# Notebook: a nanobody against the helical face of a KfrA N-terminal domain

The target was the KfrA N-terminal DNA-binding domain-containing protein from Vibrio, possibly one domain of a longer chain. KfrA-type proteins are DNA-binding proteins known from bacterial plasmids. The binder was a nanobody, a single antibody domain that reaches its target mainly through three loops, CDR1 to CDR3. Residues in both chains are counted sequentially from the first one shown.

Target sequence: MKTAKPTAEQRLHEALNRLINGEPTKVKSKGQLTLNKINKEAGLGHSYIHKFPRLIEEATPIIEKYNQDRKLLLNNYLNIKEVELSELEKLRIEVNRERDLKDKYRNQKEDLEIKLKKLESLNNTLMYRVFELQNDINSSVTYMLENKV

Starting binder sequence: QVQLVETGGGLVQTGGSLRLSCKASGRTSSLKDVGWFRQAPGKERDFVAKITLDVDTTTYADSVKGRFTISRDNASNMVYLLMNNLKPEDTAVYYCAAAKSYALLPELTELWDYWGQGTQVTVSS

The predicted pose of the binder on its target:
């Protein structure tokens, strides 16, 4: 269709077929195929696909088969991968995951330490200011009592 | 790259039955949907039924639901349209069509990549 303006339904049709063929243009191809993903790939507003229940009926079995096939292929791949992975490689993957968690917690600790130091500094400044104001009040009262004249 | 040949058309009385066949040849492994259209004299080509090959699901036009059944033979690359309780309104040239994409809007003839030559079905009063 070189010159016709596509309807929303035609854009949804084209979006599903691009996603099935692994050729999406607006969304990432990984993960499950969903109605929301089709809607986003078609470039339509939030939840627009739900206006077309007959299209959803046509698409649903195709979506379910795509996701089921993808799940089976992933399970077969992971089973083959586990057989091929050495125990050393499994431990390396786990070490990297734990390293990432440690780095996350270290960054959180550093952020909290910075905030604590700022609050301590502010508290010290406010305490000193309170001390200064108390002295000003006491001096003013003393001066008034002494200058009775 | 795909050829479709329809057979089984003919003359039948009101209330009768007829089975159309569509044989696909060539690069049929690329096909996602196969379906039937019909064109009555002076009218546009209308969607009748389709089957989605991967999932064996069927879709029918409202005018034929309950009377027509689309099916396929896994072994022979044949798609059938069994037409029961035929009415004079069913008189038309029936076309087999096939698509390389999932035709989510089956009524749109543009989505169908391959067409047969058609077979005449005439339902007499």
């Amino acid at each position: 269709m070189k010159t016709a303006k596509p309807t929303a339904e035609q854009r949804l049709h084209e979006a599903l077929n691009r996603l099935i063929n692994g050729e999406p243009t607006k969304v990432k191809s990984k993960g499950q195929l969903t109605l929301n993903k089709i809607n986003k790939e078609a470039g339509l507003g939030h939840s627009y696909i739900h206006k077309f229940p007959r299209l959803i009926e046509e698409a649903t079995p195709i979506i379910e088969k795509y996701n089921q096939d993808r799940k089976l292929l992933l399970n077969n791949y992971l089973n083959i991968k586990e057989v091929e992975l050495s125990e050393l490689e499994k431990l390396r993957i786990e070490v990297n995951r734990e390293r990432d968690l440690k780095d996350k917690y270290r960054n959180q600790k550093e952020d909290l330490e910075i905030k604590l130091k700022k609050l301590e500094s502010l508290n010290n400044t406010l305490m000193y200011r309170v001390f200064e104001l108390q002295n000003d009040i006491n001096s003013s009262v003393t001066y008034m009592l002494e200058n009775k004249v | 790259q795909v050829q479709l040949v329809e057979t089984g058309g003919g003359l039948v009385q009101t209330g009768g039955s007829l089975r159309l066949s569509c044989k696909a040849s060539g690069r049929t492994s690329s096909l996602k949907d196969v379906g039937w259209f019909r064109q009555a004299p002076g009218k546009e080509r209308d969607f009748v039924a389709k089957i989605t090959l991967d999932v064996d699901t069927t879709t029918y036009a409202d005018s034929v639901k309950g009377r027509f059944t689309i099916s396929r033979d896994n072994a022979s690359n044949m798609v059938y349209l069994l037409m029961n309780n035929l009415k004079p309104e069913d008189t038309a040239v029936y076309y087999c069509a096939a698509a390389k994409s999932y035709a989510l809007l089956p009524e749109l003839t543009e989505l169908w990549d391959y067409w047969g030559q058609g077979t005449q079905v005439t339902v007499s009063s």

All the structures and binding outcomes below are computational predictions, not laboratory measurements.

## The site on the target

The site lay on helices. One stretch ran from Glu9 to Ile20, the other from Arg54 to Asp69. Leu12, Leu16, Ile20, Leu55, Ala59 and Ile62 offered greasy surface, while Glu9, Arg54, Glu58, Lys65 and Asp69 supplied charge around it.

In the starting model, the binder's CDR3 covered the greasy part. Its Tyr102 packed on Ile20 and Ile62, and its Leu104 sat among His13, Leu16, Leu55, Glu58 and Ala59. Binder CDR2 lay over the second stretch, with Lys50 in a salt bridge to Glu58. Each candidate below was compared with the template, meaning the best-ranked design so far.

## CDR2 beside Glu58

The first candidate changed Thr59 of the binder to Lys. It ranked far lower, and the starting design remained the template. Thr59, in CDR2, had hydrogen-bonded to target Glu58 and packed against it. Lys59 could not be placed reliably in the model. Lysine might seem a natural partner for an acid, but its long charged chain may not have fitted where a small threonine had sat.

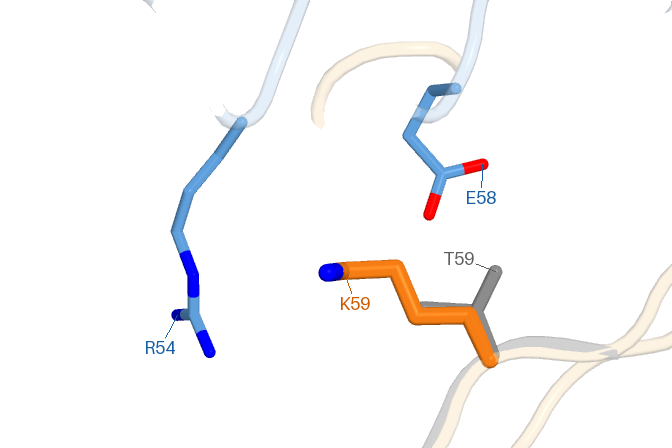
Thr59 to Lys, laid onto the earlier design's pose, with the old side chain in gray, the new one in orange and target residues Arg54 and Glu58 in blue. The close-ups each come from a single predicted structure, whose polar contacts are dashed; a bond that most other predictions lack is treated as absent in the text.

## The CDR3 tip near His13

The next candidate changed Ala103 to Asn. Predicted affinity increased, and Asn103 was carried into the template. Ala103, in CDR3, had made only slight contact with target His13. Asn103 touched His13 and Glu58, still lightly, while the backbone of neighboring Leu104 gained a hydrogen bond to His13. The larger, polar side chain may have suited this mixed surface better than alanine.

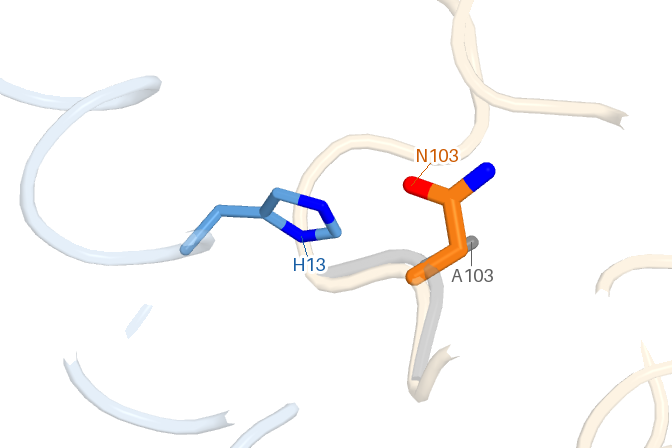
Ala103 to Asn, shown with target His13.

Two changes then came together: Asn103 to Met and Glu107 to His, both in CDR3. The pair was predicted to strengthen binding, and both changes entered the template. Met103 kept the same light contacts with His13 and Glu58. Glu107 had brushed target Arg54, whereas His107 held no lasting contact. The contacts therefore do not explain the gain, and it cannot be assigned to either change.

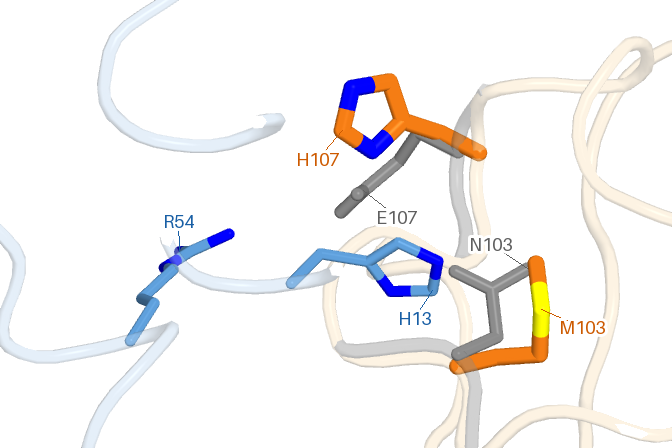
Asn103 to Met and Glu107 to His, shown with target His13 and Arg54.

## Tyr102 over Ile20 and Ile62

At the neighboring CDR3 position, Tyr102 was changed to Pro. The candidate was expected to bind far more weakly, so the template kept its tyrosine. Tyr102 had packed on target Ile20 and Ile62, while its backbone hydrogen-bonded to His13 and Asn17. Pro102 had no dependable placement. A likely factor is the loss of the broad aromatic ring that had covered the two isoleucines.

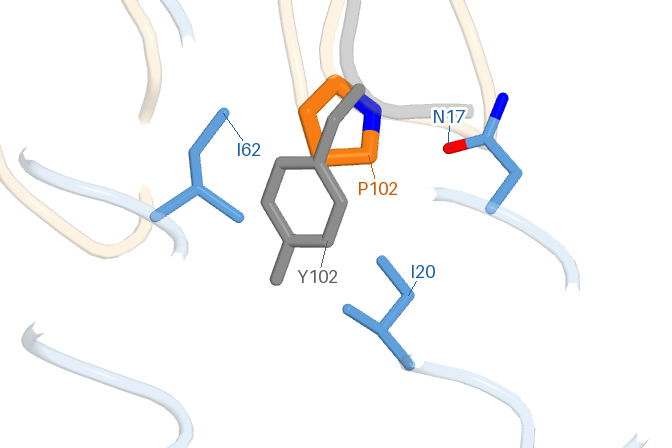
Tyr102 to Pro, shown with target Asn17, Ile20 and Ile62.

Tyr102 was next changed to Arg. This too was predicted to weaken binding greatly, and the template was unchanged. Arg102 had no trustworthy position from which to replace the tyrosine's contacts. Arginine is a long side chain, but its charge probably suited the greasy isoleucines poorly.

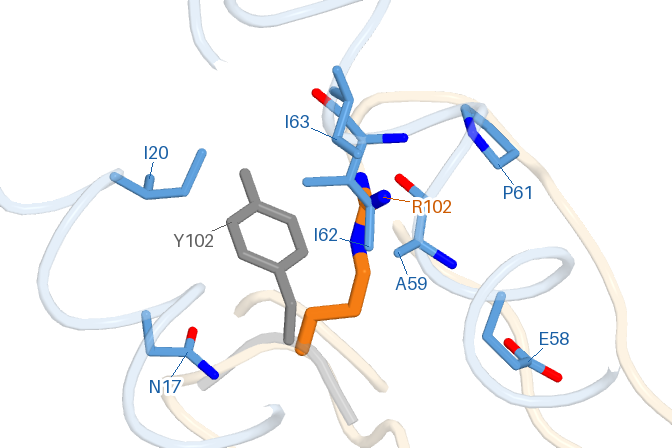
Tyr102 to Arg, laid onto the earlier design's pose, with target Asn17, Ile20 and Ile62 among the residues drawn.

A third candidate changed Tyr102 to Trp. It ranked lower, though without the large drop seen for Pro or Arg, and Tyr102 stayed. Trp102 kept the backbone hydrogen bonds and the packing on Ile20 and Ile62, and even added packing on Asn17. The listed contacts thus give no reason for the decline; the bulkier ring may simply have fitted less well.

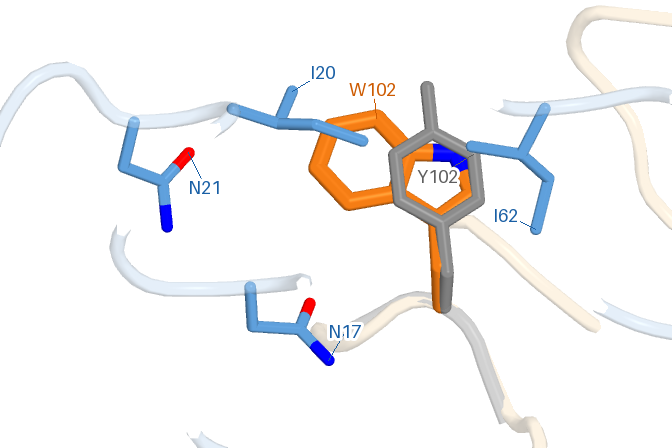
Tyr102 to Trp, shown with target Asn17, Ile20, Asn21 and Ile62.

## Leu104 between the helices

Here Leu104 was changed to Phe. Predicted affinity was lower, and the template retained leucine. Leu104 had packed on target His13, Leu16, Leu55, Glu58 and Ala59. Phe104 gave up His13 and Leu55 but gained Ile20 and Ile62. Nearby, binder Val55 gained packing on Ile62, and Leu105 on His13. The larger ring redistributed the contacts, and that exchange was perhaps a poor one.

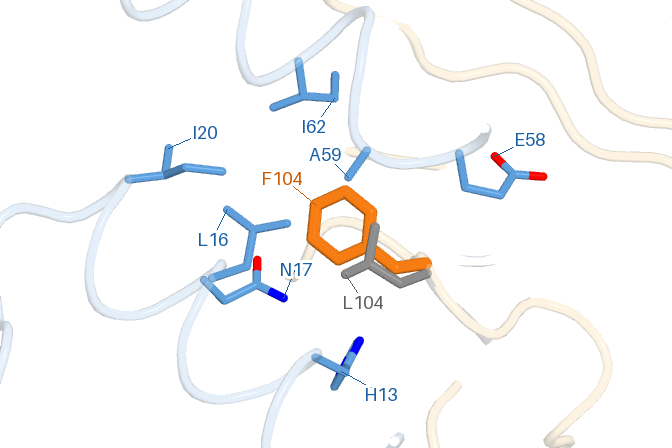
Leu104 to Phe, shown with target His13, Leu16, Ile20, Ala59 and Ile62 among the residues drawn.

## CDR2 beside Lys65

In CDR2, Asp54 was changed to Tyr. The candidate ranked higher, and Tyr54 joined the template. Despite its opposite charge, Asp54 had touched target Lys65 only lightly. The Tyr54 side chain hydrogen-bonded to the backbone of Lys65 and Tyr66 and to Asp69, and it packed on Lys65 and Tyr66. Elsewhere in the binder, Thr52 and Val55 gained packing on Ile62, and Tyr102 on Asn17. A plausible reason is that tyrosine combines a large aromatic surface with a polar group, and this edge of the target offered partners for both.

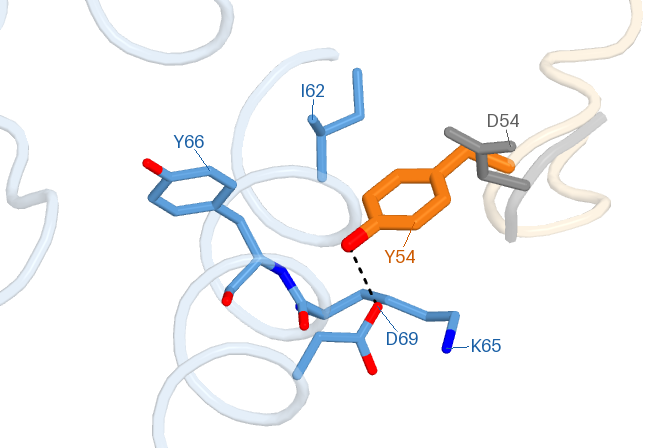
Asp54 to Tyr, shown with target Ile62, Lys65, Tyr66 and Asp69.

## Along CDR3 again, from Ser101 to Leu108

With Tyr54 in place, Leu104 was changed to Arg. This was predicted to weaken binding greatly, and leucine remained in the template. Arg104 had no reliable placement among the residues that Leu104 had covered. A positive charge was probably a poor match for a spot lined by Leu16, Leu55 and Ala59, even with Glu58 nearby.

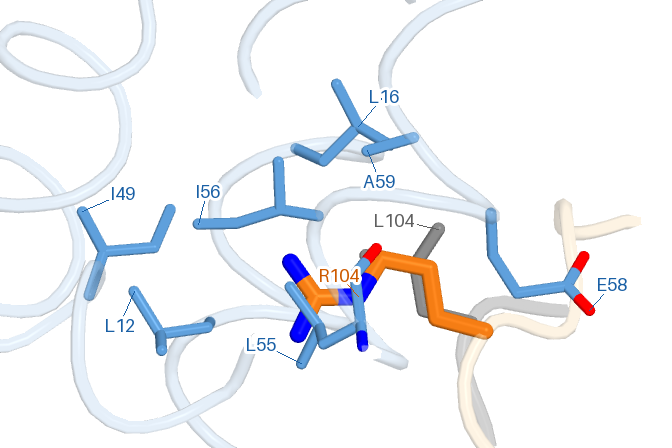
Leu104 to Arg, laid onto the earlier design's pose, with target Leu16, Leu55, Glu58 and Ala59 among the residues drawn.

Leu108 was changed to His. Predicted affinity was essentially unchanged, and the template was kept. Leu108 had packed on target Gln10, which His108 met only lightly. Meanwhile, binder Met103 and Leu105 both gained packing on His13, which may have offset the loss.

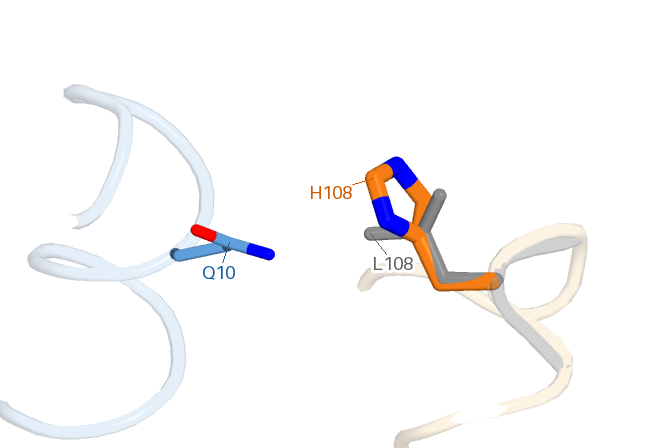
Leu108 to His, with the old binder laid onto the new pose and target Gln10 drawn.

Leu105 was changed to Pro. Predicted affinity decreased greatly, and the template did not change. Leu105 had packed on target Glu9 and Gln10; Pro105 kept only Glu9. Contacts changed elsewhere too: Lys50 lost its salt bridge to Glu58, Leu104 lost packing on His13 and Leu55, and binder Lys65 sat close to the like-charged Arg54. Met103 did gain packing on His13. The smaller proline seems to have covered less, while neighboring contacts came apart.

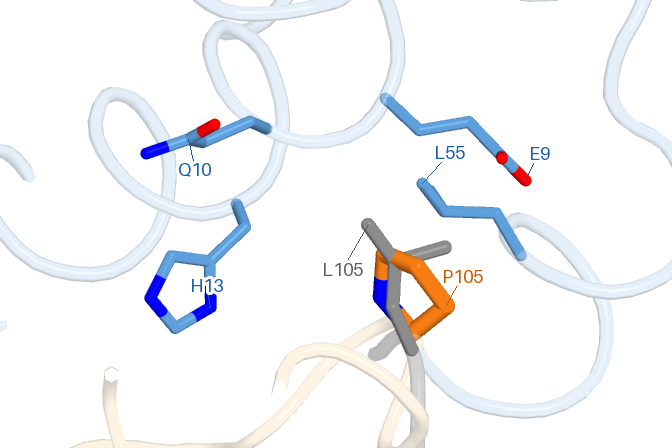
Leu105 to Pro, shown with target Glu9, Gln10, His13 and Leu55.

Met103 was changed to Asp. The candidate ranked far lower, so methionine stayed. Asp103 made the same light contacts with His13 and Glu58 as Met103 had, so the contact pattern does not account for so large a drop. One possible reason is repulsion between the new negative charge and target Glu58.

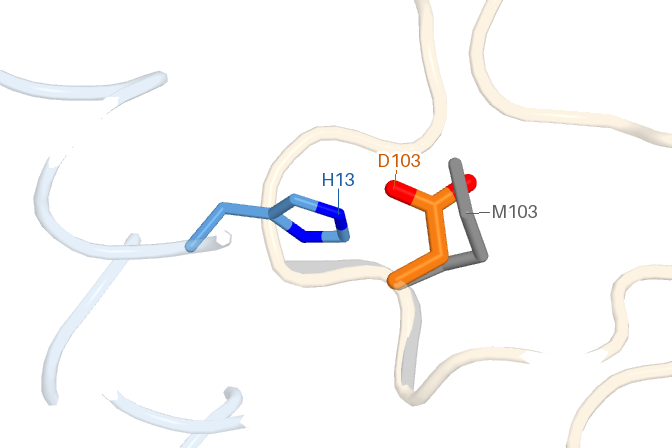
Met103 to Asp, shown with target His13.

Another candidate paired Thr52 to Asp, in CDR2, with Leu105 to Pro. The pair was expected to reduce affinity greatly, and neither change was kept. Thr52 had packed on target Ile62 and Leu105 on Glu9 and Gln10; neither replacement was modelled in a dependable position. Leu105 to Pro had already caused a large predicted loss alone, so the effect of Asp52 remains unknown.

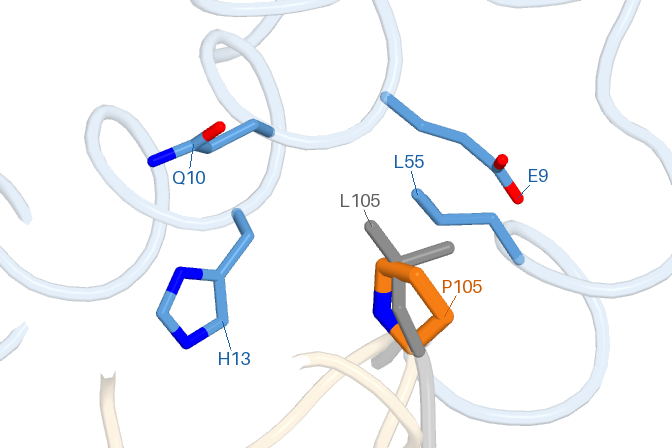
Leu105 to Pro, in the candidate that also carried Thr52 to Asp, shown with target Glu9, Gln10, His13 and Leu55.

Leu108 was changed to Thr. The candidate ranked level with the template, which was retained. Thr108 had only light contact with Gln10 where leucine had packed. As with His108, losing some of this contact cost little in the prediction, perhaps because leucine's greasy surface gained little from a polar glutamine.

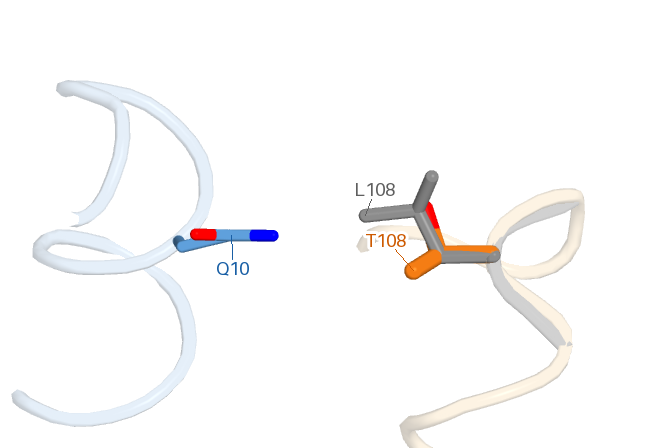
Leu108 to Thr, with the old binder laid onto the new pose and target Gln10 drawn.

Two CDR3 changes were then combined: Tyr102 to Arg and Leu104 to Tyr. Together they were predicted to weaken binding greatly, and the template stood. Neither new side chain had a reliable position to replace the packing over Ile20 and Ile62 or around Leu16 and Leu55. Arg102 alone had ranked far lower in an earlier template, so the part played by Tyr104 cannot be separated.

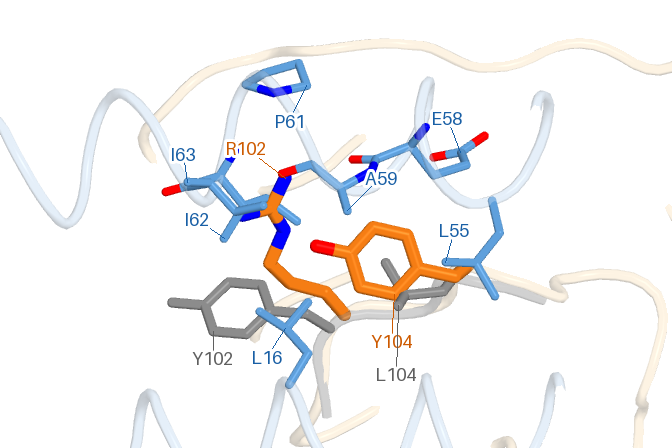
Tyr102 to Arg and Leu104 to Tyr, laid onto the earlier design's pose, with target Leu16, Leu55, Glu58, Ala59 and Ile62 among the residues drawn.

Ser101 was changed to Ala. No real difference in affinity was predicted, and serine stayed in the template. Both side chains made the same slight contact with His13 and Asn17. The serine hydroxyl therefore appeared to add little here.

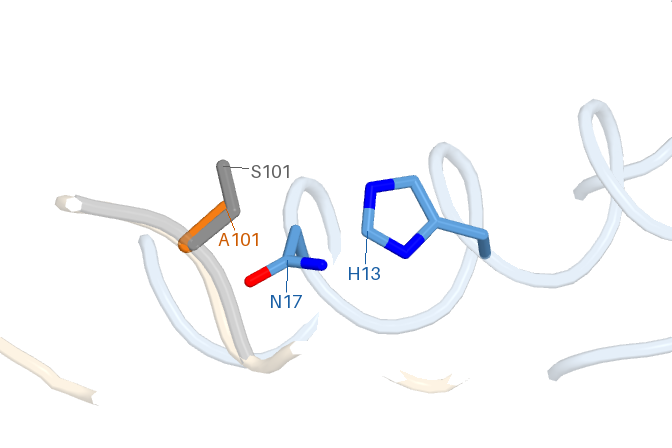
Ser101 to Ala, shown with target His13 and Asn17.

Leu105 was changed to Arg. Predicted affinity was far lower, and leucine was retained. Arg105 formed a salt bridge with Glu9 and packed on it, but packing on Gln10 was lost both here and at Leu108. The new charge pair evidently did not make up for what was lost, possibly because exchanging a greasy side chain for a charged one carried its own cost.

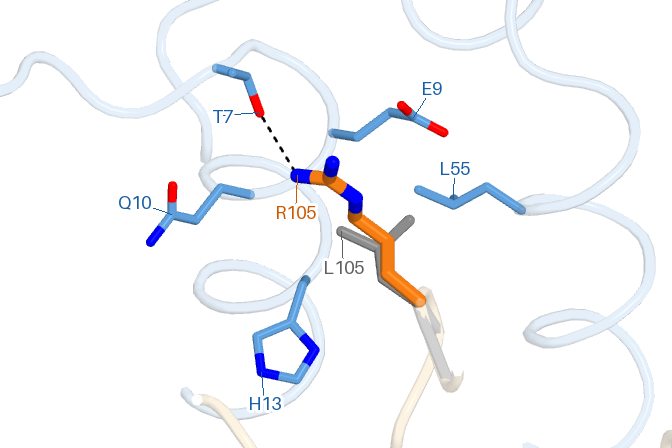
Leu105 to Arg, shown with target Glu9, Gln10, His13 and Leu55 among the residues drawn.

Leu108 was changed to Pro. This candidate ranked lower, and the template was left as it was. Pro108 held no lasting contact with the target. Leu105 moved its packing from Glu9 and Gln10 to Arg54, while binder Lys65 came near that same arginine, like charge to like. Lys50 gained packing on Glu58. The disturbance around Leu105 may have mattered more than the direct loss at 108.

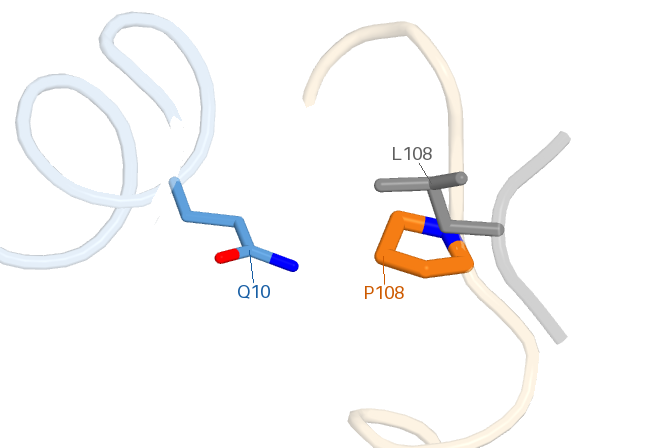
Leu108 to Pro, shown with target Gln10.

## The design that emerged

The best design was the template carrying Tyr54, Met103 and His107. It ranked far higher than the starting binder, a large predicted improvement.

Final binder sequence: QVQLVETGGGLVQTGGSLRLSCKASGRTSSLKDVGWFRQAPGKERDFVAKITLYVDTTTYADSVKGRFTISRDNASNMVYLLMNNLKPEDTAVYYCAAAKSYMLLPHLTELWDYWGQGTQVTVSS

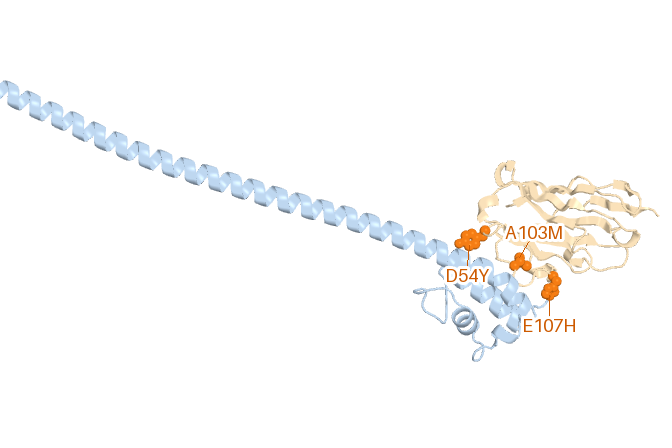
The whole final complex, with the target in pale blue, the binder in pale orange and the side chains that differ from the start as orange spheres.

## What this target wants from a binder

The predictions favor a greasy CDR3 core. Position 102 wants an aromatic side chain over Ile20 and Ile62, with tyrosine preferred to tryptophan; proline and arginine fared much worse. Position 104 wants leucine: phenylalanine ranked lower and arginine far lower, while tyrosine was tried only alongside Arg102. Position 105 also favors leucine, since proline and arginine both brought large predicted losses, even though arginine gained a salt bridge to Glu9.

In CDR2, position 54 favors tyrosine over aspartate, since it can both pack and hydrogen-bond near Lys65, Tyr66 and Asp69. Thr59 is best left as it is beside Glu58, where lysine was strongly disfavored. The salt bridges from Lys50 to Glu58 and from framework Asp62 to Arg54 were present in the final model, but neither binder residue was varied, so their importance is untested.

Position 103 is best kept free of negative charge: aspartate ranked far below methionine. Asparagine improved on alanine, but methionine's advantage over asparagine is uncertain because it arrived together with His107. Positions 101 and 108 look more tolerant. Alanine matched serine at 101, and histidine and threonine matched leucine at 108, though proline there should be avoided.